# Substitutions in a minibinder against a MarR family regulator

The target is a MarR family transcriptional regulator from Bacteria candidate phyla, possibly a single domain of it.

Target sequence: MDAPYQLIGQFLREHPDVFCVDCLAKAIEASPSQVSMATQRLLAGEAAFAARLDICSRCARRRMVIRAAA

Starting binder, 94 residues: SLKVKQILFKAFLRIWSKIIKRNFPDEEEVEEIRRVIEIIIVNGGKLHEAIEELRKIKERVENEEFRDIIEELIQFIENFIEFEKEEEEEEQEQ

This is the structural model for those sequences.
Amino acid sequence: MDAPYQLIGQFLREHPDVFCVDCLAKAIEASPSQVSMATQRLLAGEAAFAARLDICSRCARRRMVIRAAA
Amino acid sequence: SLKVKQILFKAFLRIWSKIIKRNFPDEEEVEEIRRVIEIIIVNGGKLHEAIEELRKIKERVENEEFRDIIEELIQFIENFIEFEKEEEEEEQEQ
């Protein structure tokens, strides 16, 4: 079974914006709990991802967001 | 394995602690929240008690942005609890 980890990683690399867990979950049609764990894996992995407090590009609320660092 | 997921969860909680202090340095409740986070990291377990404590702190906070971030931290902890249930269900589908 493909984990949301791969889908979220690909989505963030293709979109230079910042997203919170809830909006990522909506974008890839996965549960927030799975998306939350996937973002934790991305932050710990070799792929360059970063988390910070910022305005989410989709919901326009100040959230904990993740983006590809480059 | 559950050990790896707990390590990832605790590592991200350290990120939460740093980010909250950086973004809300003048809010009195920052230290209470960081203490709750530290208890989770050091002792583990009791996630529902941590959520309850965070909710009590949130009710005392007047700054709307800070309240929203406390709610998101609560959601982060709840998502970890829910993730374990969803992973168990996926394994049963094999």
């Amino acid at each position: 079974m493909d984990a949301p980890y791969q889908l979220i990683g690909q989505f963030l690399r293709e979109h230079p914006d910042v997203f919170c867990v809830d909006c990522l979950a909506k974008a890839i049609e996965a549960s927030p709990s799975q998306v939350s764990m996937a973002t934790q894996r991305l932050l710990a992995g070799e792929a360059a991802f970063a988390a910070r407090l910022d305005i989410c590009s989709r919901c326009a609320r100040r959230r904990m967001v993740i983006r590809a660092a480059a | 394995s559950l050990k790896v997921k707990q390590i990832l969860f605790k590592a991200f909680l350290r990120i939460w602690s740093k980010i909250i202090k950086r973004n809300f340095p003048d809010e009195e409740e920052v230290e209470e929240i960081r203490r709750v986070i530290e208890i989770i990291i050091v002792n583990g377990g009791k996630l529902h008690e941590a959520i309850e404590e965070l909710r009590k702190i949130k009710e005392r906070v007047e700054n709307e942005e800070f309240r929203d971030i406390i709610e998101e931290l609560i959601q982060f902890i709840e998502n970890f609890i829910e993730f374990e249930k969803e992973e168990e269900e996926e394994e049963q589908e094999q």

All structures and binding outcomes here come from computational prediction, not from measurement.

## 1. p.Phe12Leu/p.Phe83Trp

Binder Phe12, in helix 1, packs against target Gln40 and Leu43, while Phe83, in helix 4, rests on target Ser33 and Met37. The variant is predicted to be strongly deleterious, and the starting design remains the current lead. No reliable complex emerges. Lost packing at 12 or crowding at 83 could be responsible.

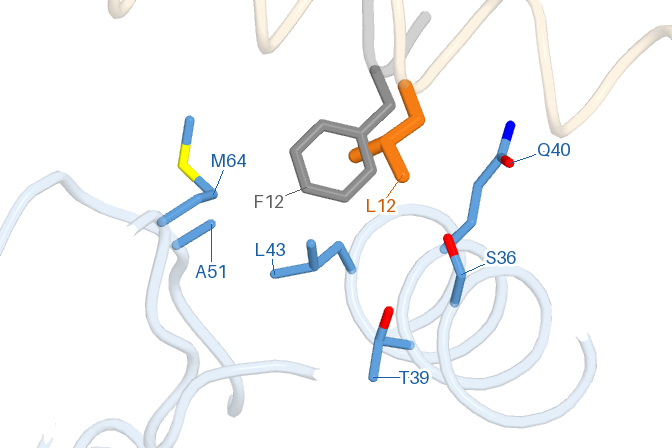
Close-up of p.Phe12Leu near target Gln40, Leu43 and Met64, with the old side chain gray, the new one orange and target residues blue. These views use one predicted model apiece and draw its polar contacts as dashes; the text follows the consensus of the predictions, so the two can differ.

## 2. p.Ile69Phe

Ile69, in binder helix 4, contacts Leu53 on a target strand. The substitution is predicted to be neutral and is not kept. Phenylalanine holds on to Leu53 and also reaches target Met64, but the extra contact brings no evident gain.

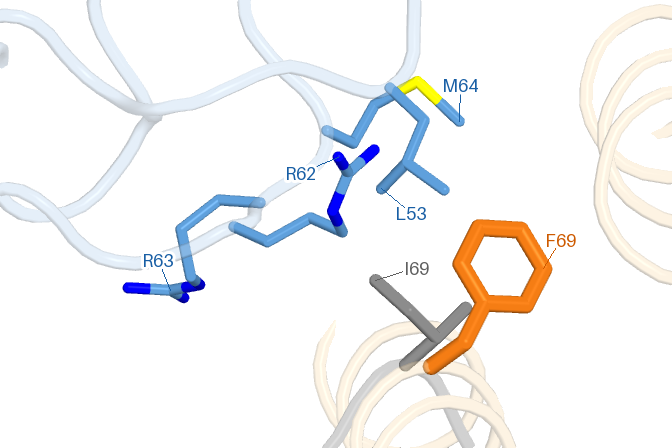
p.Ile69Phe beside target Leu53, Arg62, Arg63 and Met64.

## 3. p.Glu72Ser

Binder Glu72, in helix 4, packs on target Arg63 and Met64, forms a salt bridge with Arg63 and hydrogen-bonds to the Met64 backbone. The variant ranks higher and becomes the current lead.

Serine gives up the salt bridge but keeps the Arg63 packing and the backbone hydrogen bond. Binder Asp68 gains a backbone hydrogen bond with target Arg63, and Ile69 now meets Arg62 and Arg63, although binder Phe9 and Phe24 lose contacts. The shorter side chain probably lets the helix settle closer to this strand.

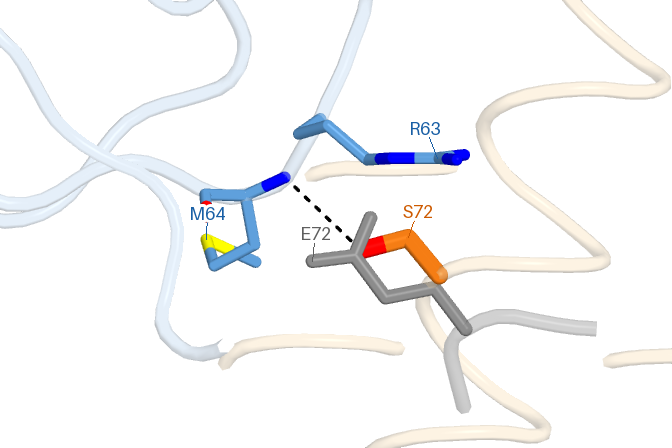
p.Glu72Ser with target Arg63 and Met64.

## 4. p.Lys5Leu

Near the start of helix 1, binder Lys5 lies against target Met37. The substitution is predicted to impair binding and is dropped. Leucine finds no stable partner, and the distant hydrogen bonds from binder Asp68 and Ser72 disappear. This suggests that the binder shifts, and that hydrophobicity alone is not useful here.

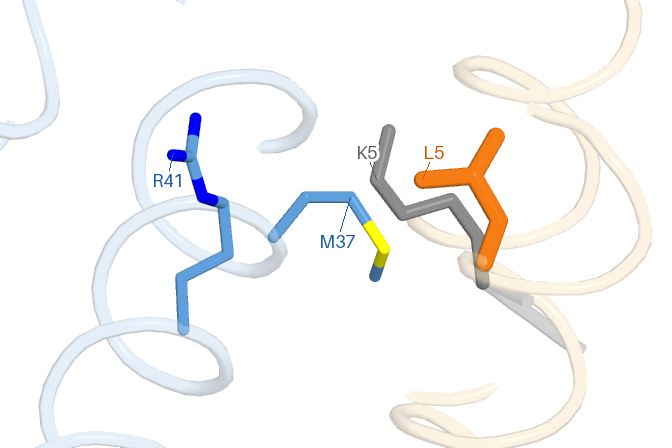
p.Lys5Leu near target Met37 and Arg41.

## 5. p.Phe9Leu

Binder Phe9, in helix 1, only grazes target Gln40. The variant is expected to be a weaker binder, so Phe9 stays. Leucine makes similarly faint contact, while binder Glu86 loses a hydrogen bond to target Gln34 and Phe83 gains contact with Ser33. The local contacts do not explain the decline.

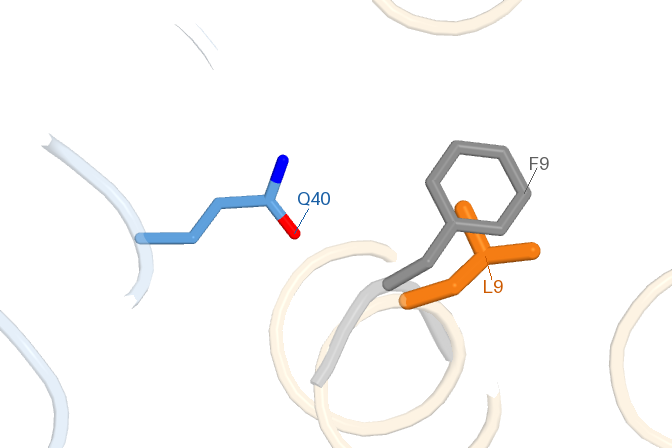
p.Phe9Leu next to target Gln40.

## 6. p.Trp16Asp/p.Phe80Met

Binder Trp16, in helix 1, covers target Met64, and Phe80, in helix 4, contacts target Met37. The pair ranks far lower and is discarded. The binder has no dependable placement. Aspartate is a poor match for a methionine surface, but its effect cannot be separated from the loss of the Phe80 ring.

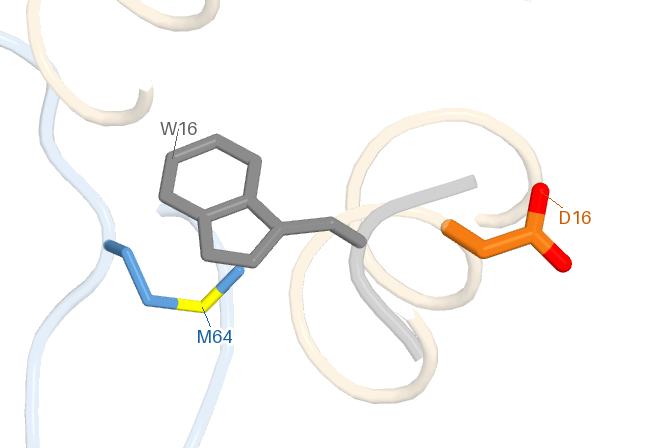
p.Trp16Asp near target Met64, with the variant laid onto the earlier design's pose.

## 7. p.Leu8Lys

Leu8, in binder helix 1, packs against target Arg41. Lysine is predicted to impair binding severely and is not kept. The prediction yields no convincing complex, plausibly because a nonpolar contact with the arginine's stem gives way to a like charge.

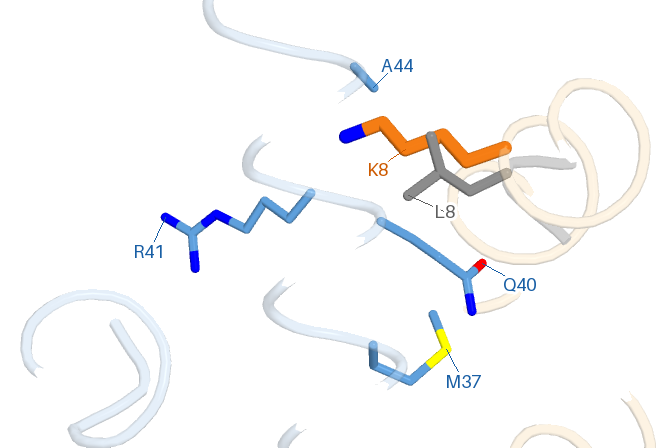
p.Leu8Lys among target Met37, Gln40, Arg41 and Ala44.

## 8. p.Ile19Phe

Binder Ile19, late in helix 1, touches target Leu53 and Met64. The variant is expected to be a much weaker binder and is set aside. Its docking is uncertain. Although the site is hydrophobic, a rigid ring may not fit against these strand residues.

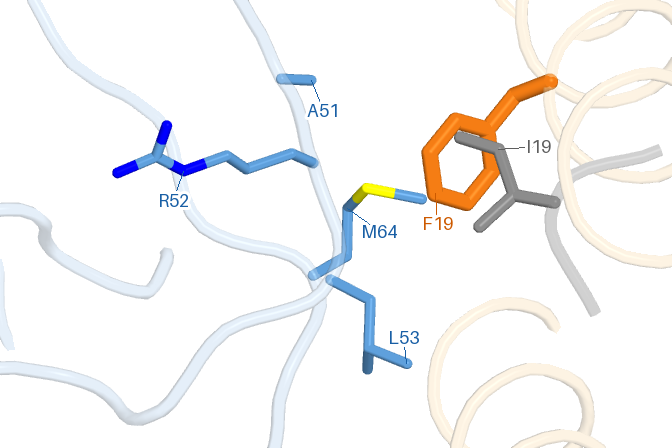
p.Ile19Phe facing target Ala51, Arg52, Leu53 and Met64.

## 9. p.Phe80Pro

Binder Phe80 rests on Met37 of a target helix. The substitution is predicted to be highly deleterious, leaving the current lead unchanged. No credible binding mode is found. Proline removes the ring and lacks the backbone NH that a helix needs, so it may damage both the contact and helix 4.

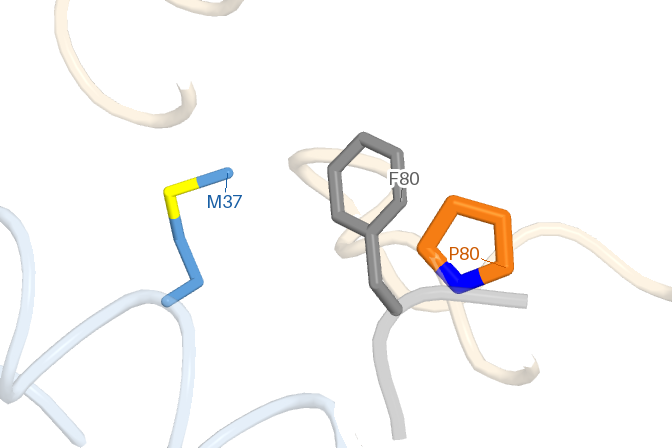
p.Phe80Pro beside target Met37.

## 10. p.Ile69Trp

In the current lead, binder Ile69 packs against target Leu53, Arg62 and Arg63. This variant ranks far lower and is dropped. The complex cannot be modelled with confidence. Phenylalanine was tolerated in the starting design, so the larger indole may exceed the available room, particularly if Ser72 has drawn the helix closer.

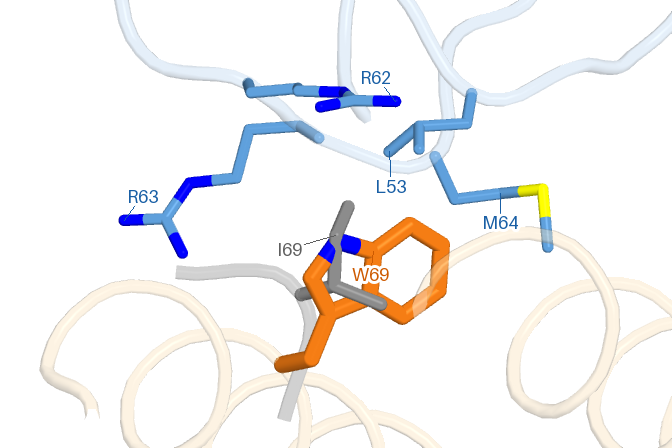
p.Ile69Trp against target Leu53, Arg62, Arg63 and Met64.

## 11. p.Leu8Glu/p.Ile69Trp

Binder Leu8 contacts target Arg41, and Ile69 contacts target Leu53, Arg62 and Arg63. Together the substitutions are predicted to impair binding greatly, and neither is kept. Again the placement is unreliable. Trp69 alone has that effect, so this shows only that Glu8 does not rescue it.

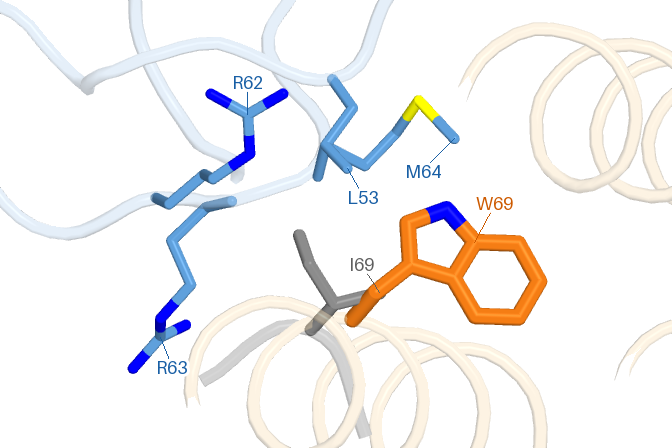
The p.Ile69Trp substitution of this pair, with target Leu53, Arg62, Arg63 and Met64.

## 12. p.Lys5Asp

Binder Lys5 touches target Met37, close to Arg41. Aspartate is predicted to be beneficial, and this variant becomes the current lead.

Asp5 retains the Met37 contact and forms a salt bridge with Arg41. Binder Leu8 also reaches Met37, while Phe12 loses target Ala51. Since leucine at 5 removed the positive charge without helping, the gain probably depends on supplying a complementary one.

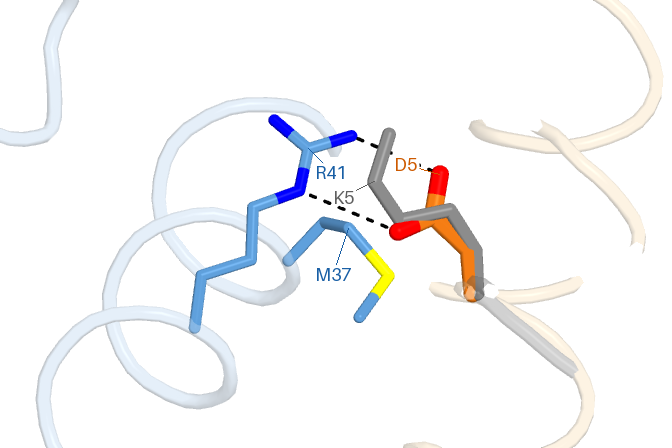
p.Lys5Asp with target Met37 and Arg41.

## 13. p.Trp16Ile/p.Phe76Gln

Binder Trp16 lies on target Met64, and Phe76, in helix 4, lies on target Gln40. A much weaker binder is expected, and the pair is rejected. Ile16 still touches Met64 and Gln76 hydrogen-bonds to target Ser36, but binder Asp68 and Ser72 lose contacts along target Arg62 and Arg63. Removing both rings may loosen the fit, though neither substitution is isolated.

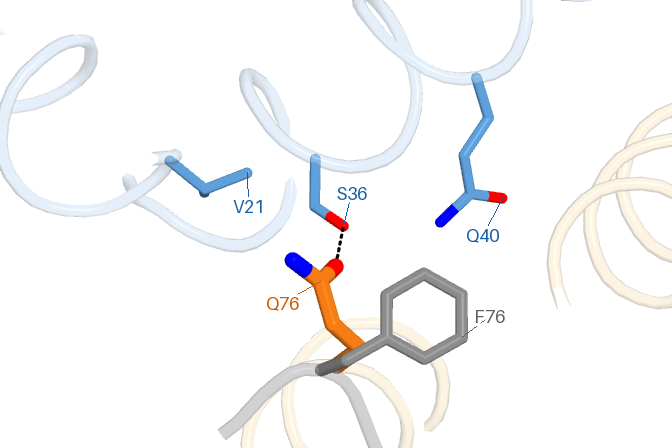
p.Phe76Gln near target Val21, Ser36 and Gln40.

## 14. p.Phe76Asp

Here binder Phe76, the partner of target Gln40, changes alone. The substitution is predicted to be neutral, and the current lead stands. Aspartate merely brushes target Val21, Ser36 and Met64, and the salt bridge from binder Asp5 is lost. The ring thus seems dispensable, which points tentatively to Trp16 as the costlier loss in variant 13.

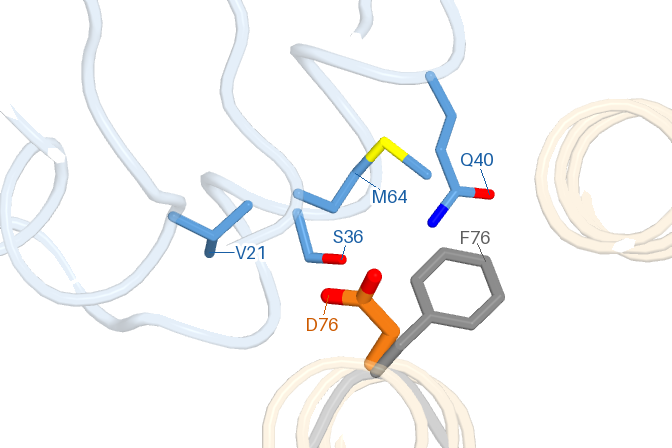
p.Phe76Asp among target Val21, Ser36, Gln40 and Met64.

## 15. p.Phe83Leu

Binder Phe83 now spans target Gln34 and Met37. The variant ranks lower and is not carried forward. Leucine keeps only Met37, although binder Phe12 regains target Ala51. The smaller side chain probably covers too little of this helix.

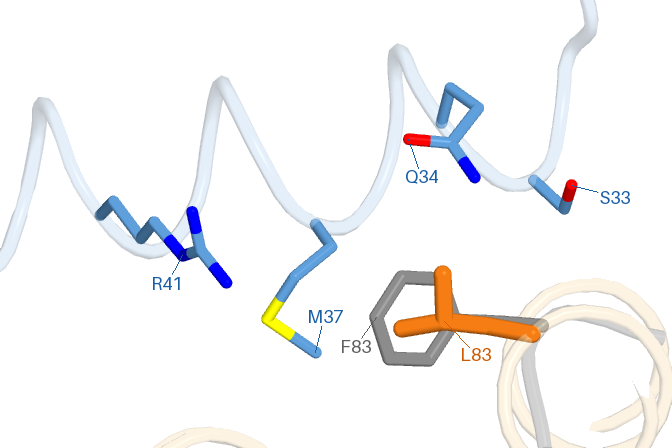
p.Phe83Leu beside target Ser33, Gln34, Met37 and Arg41.

## 16. p.Leu8Ser

In the current lead, binder Leu8 packs on target Met37 and Arg41. Serine is predicted to be strongly deleterious, so leucine stays. Ser8 touches only target Gln40. Binder Phe12 gains contacts, but Asp68 and Ile69 pull away from target Arg62. Together with the lysine result, this suggests that position 8 needs nonpolar bulk to seat the binder.

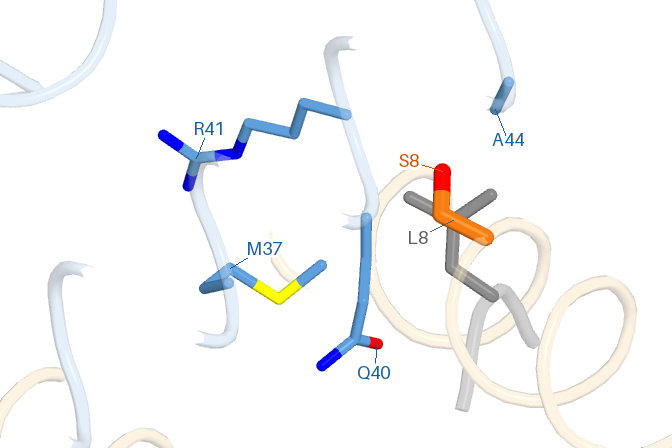
p.Leu8Ser with target Met37, Gln40, Arg41 and Ala44.

## 17. p.Asn79Lys/p.Phe80Glu

In helix 4, binder Asn79 nestles against target Pro32, Ser33 and Ser36, and Phe80 meets target Met37. The variant ranks far lower and is discarded. No trustworthy pose results. Long, charged side chains may suit this uncharged patch poorly, but either substitution could dominate.

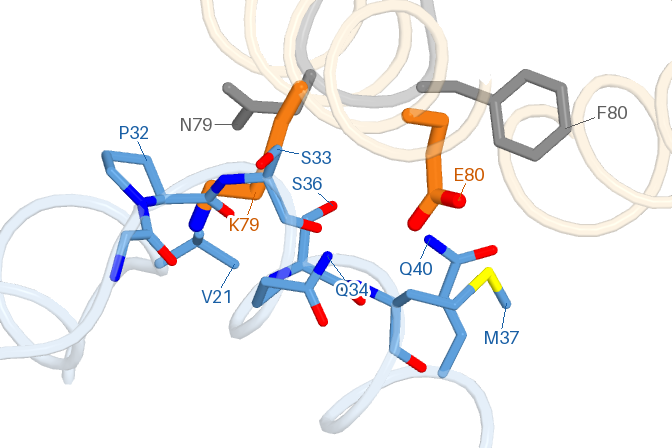
p.Asn79Lys/p.Phe80Glu near target Pro32, Ser33, Ser36 and Met37, with the variant laid onto the earlier design's pose.

## 18. p.Phe9Trp/p.Ile19Val

Binder Phe9 skims target Gln40, while Ile19 contacts target Leu53 and Met64. The pair is predicted to improve binding, and both substitutions enter the current lead.

Trp9 still makes little contact, and Val19 keeps only Leu53. Binder Leu8, however, extends its packing to target Gln40 and Ala44. Helix 1 may sit better as a whole, but the gain cannot be assigned to either substitution.

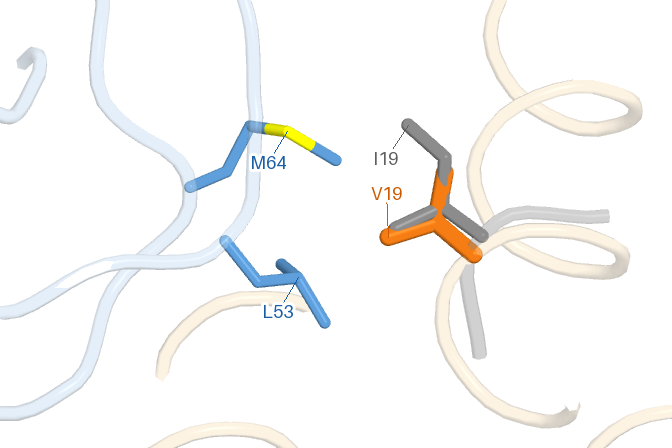
p.Ile19Val facing target Leu53 and Met64.

## 19. p.Val19Met

Binder Val19 touches target Leu53. The methionine variant is expected to be a stronger binder and becomes the current lead. Met19 keeps Leu53, recovers target Met64 and adds Arg52. Its flexible, unbranched chain probably follows the strand surface, reaching further than valine without the rigid bulk of phenylalanine.

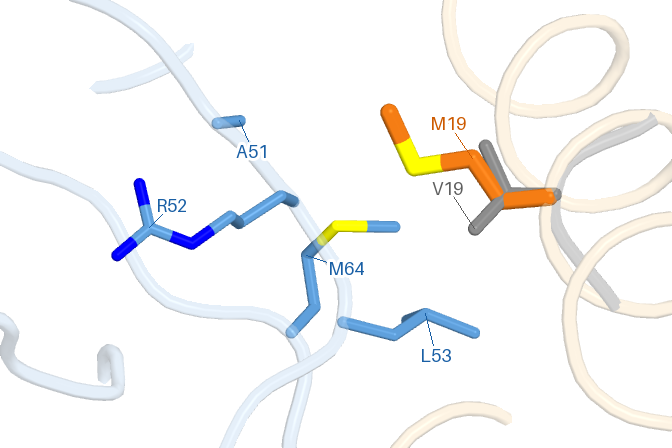
p.Val19Met against target Ala51, Arg52, Leu53 and Met64.

## The resulting design

Variant 19 is the best overall, carrying p.Lys5Asp/p.Phe9Trp/p.Ile19Met/p.Glu72Ser. It ranks far higher than the starting design, and its interface is predicted with confidence.

Final sequence: SLKVDQILWKAFLRIWSKMIKRNFPDEEEVEEIRRVIEIIIVNGGKLHEAIEELRKIKERVENEEFRDIIESLIQFIENFIEFEKEEEEEEQEQ

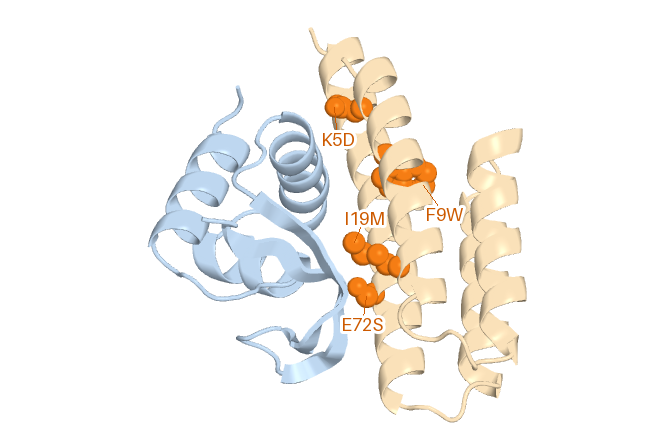
The whole final complex, with the target pale blue, the binder pale orange and side chains that differ from the start as orange spheres.

## What this target wants from a binder

The predictions favor a binder whose helices 1 and 4 cover both the target's helical patch around Met37 and its strand surface around Leu53 and Met64.

On the helical patch, they favor aspartate at binder position 5 opposite target Arg41, and nonpolar Leu8 against Met37, Gln40, Arg41 and Ala44. Binder Phe80 and Phe83 also cover Met37, with phenylalanine preferred to leucine at 83. Position 9 seems to prefer an aromatic despite little direct contact, whereas 76 tolerates aspartate.

On the strands, they favor flexible, hydrophobic methionine at binder position 19, a moderate hydrophobe such as isoleucine at 69, and small, polar serine at 72 to hydrogen-bond with the target's Met64 backbone. Binder Phe12, Trp16 and Asn79 appear worth keeping, although they were changed only in pairs.

The predictions argue against lysine or serine at binder position 8, leucine at 5 or 9, phenylalanine at 19, tryptophan at 69 and proline at 80. A side chain that fits its site appears to matter more than one that is simply larger or more hydrophobic.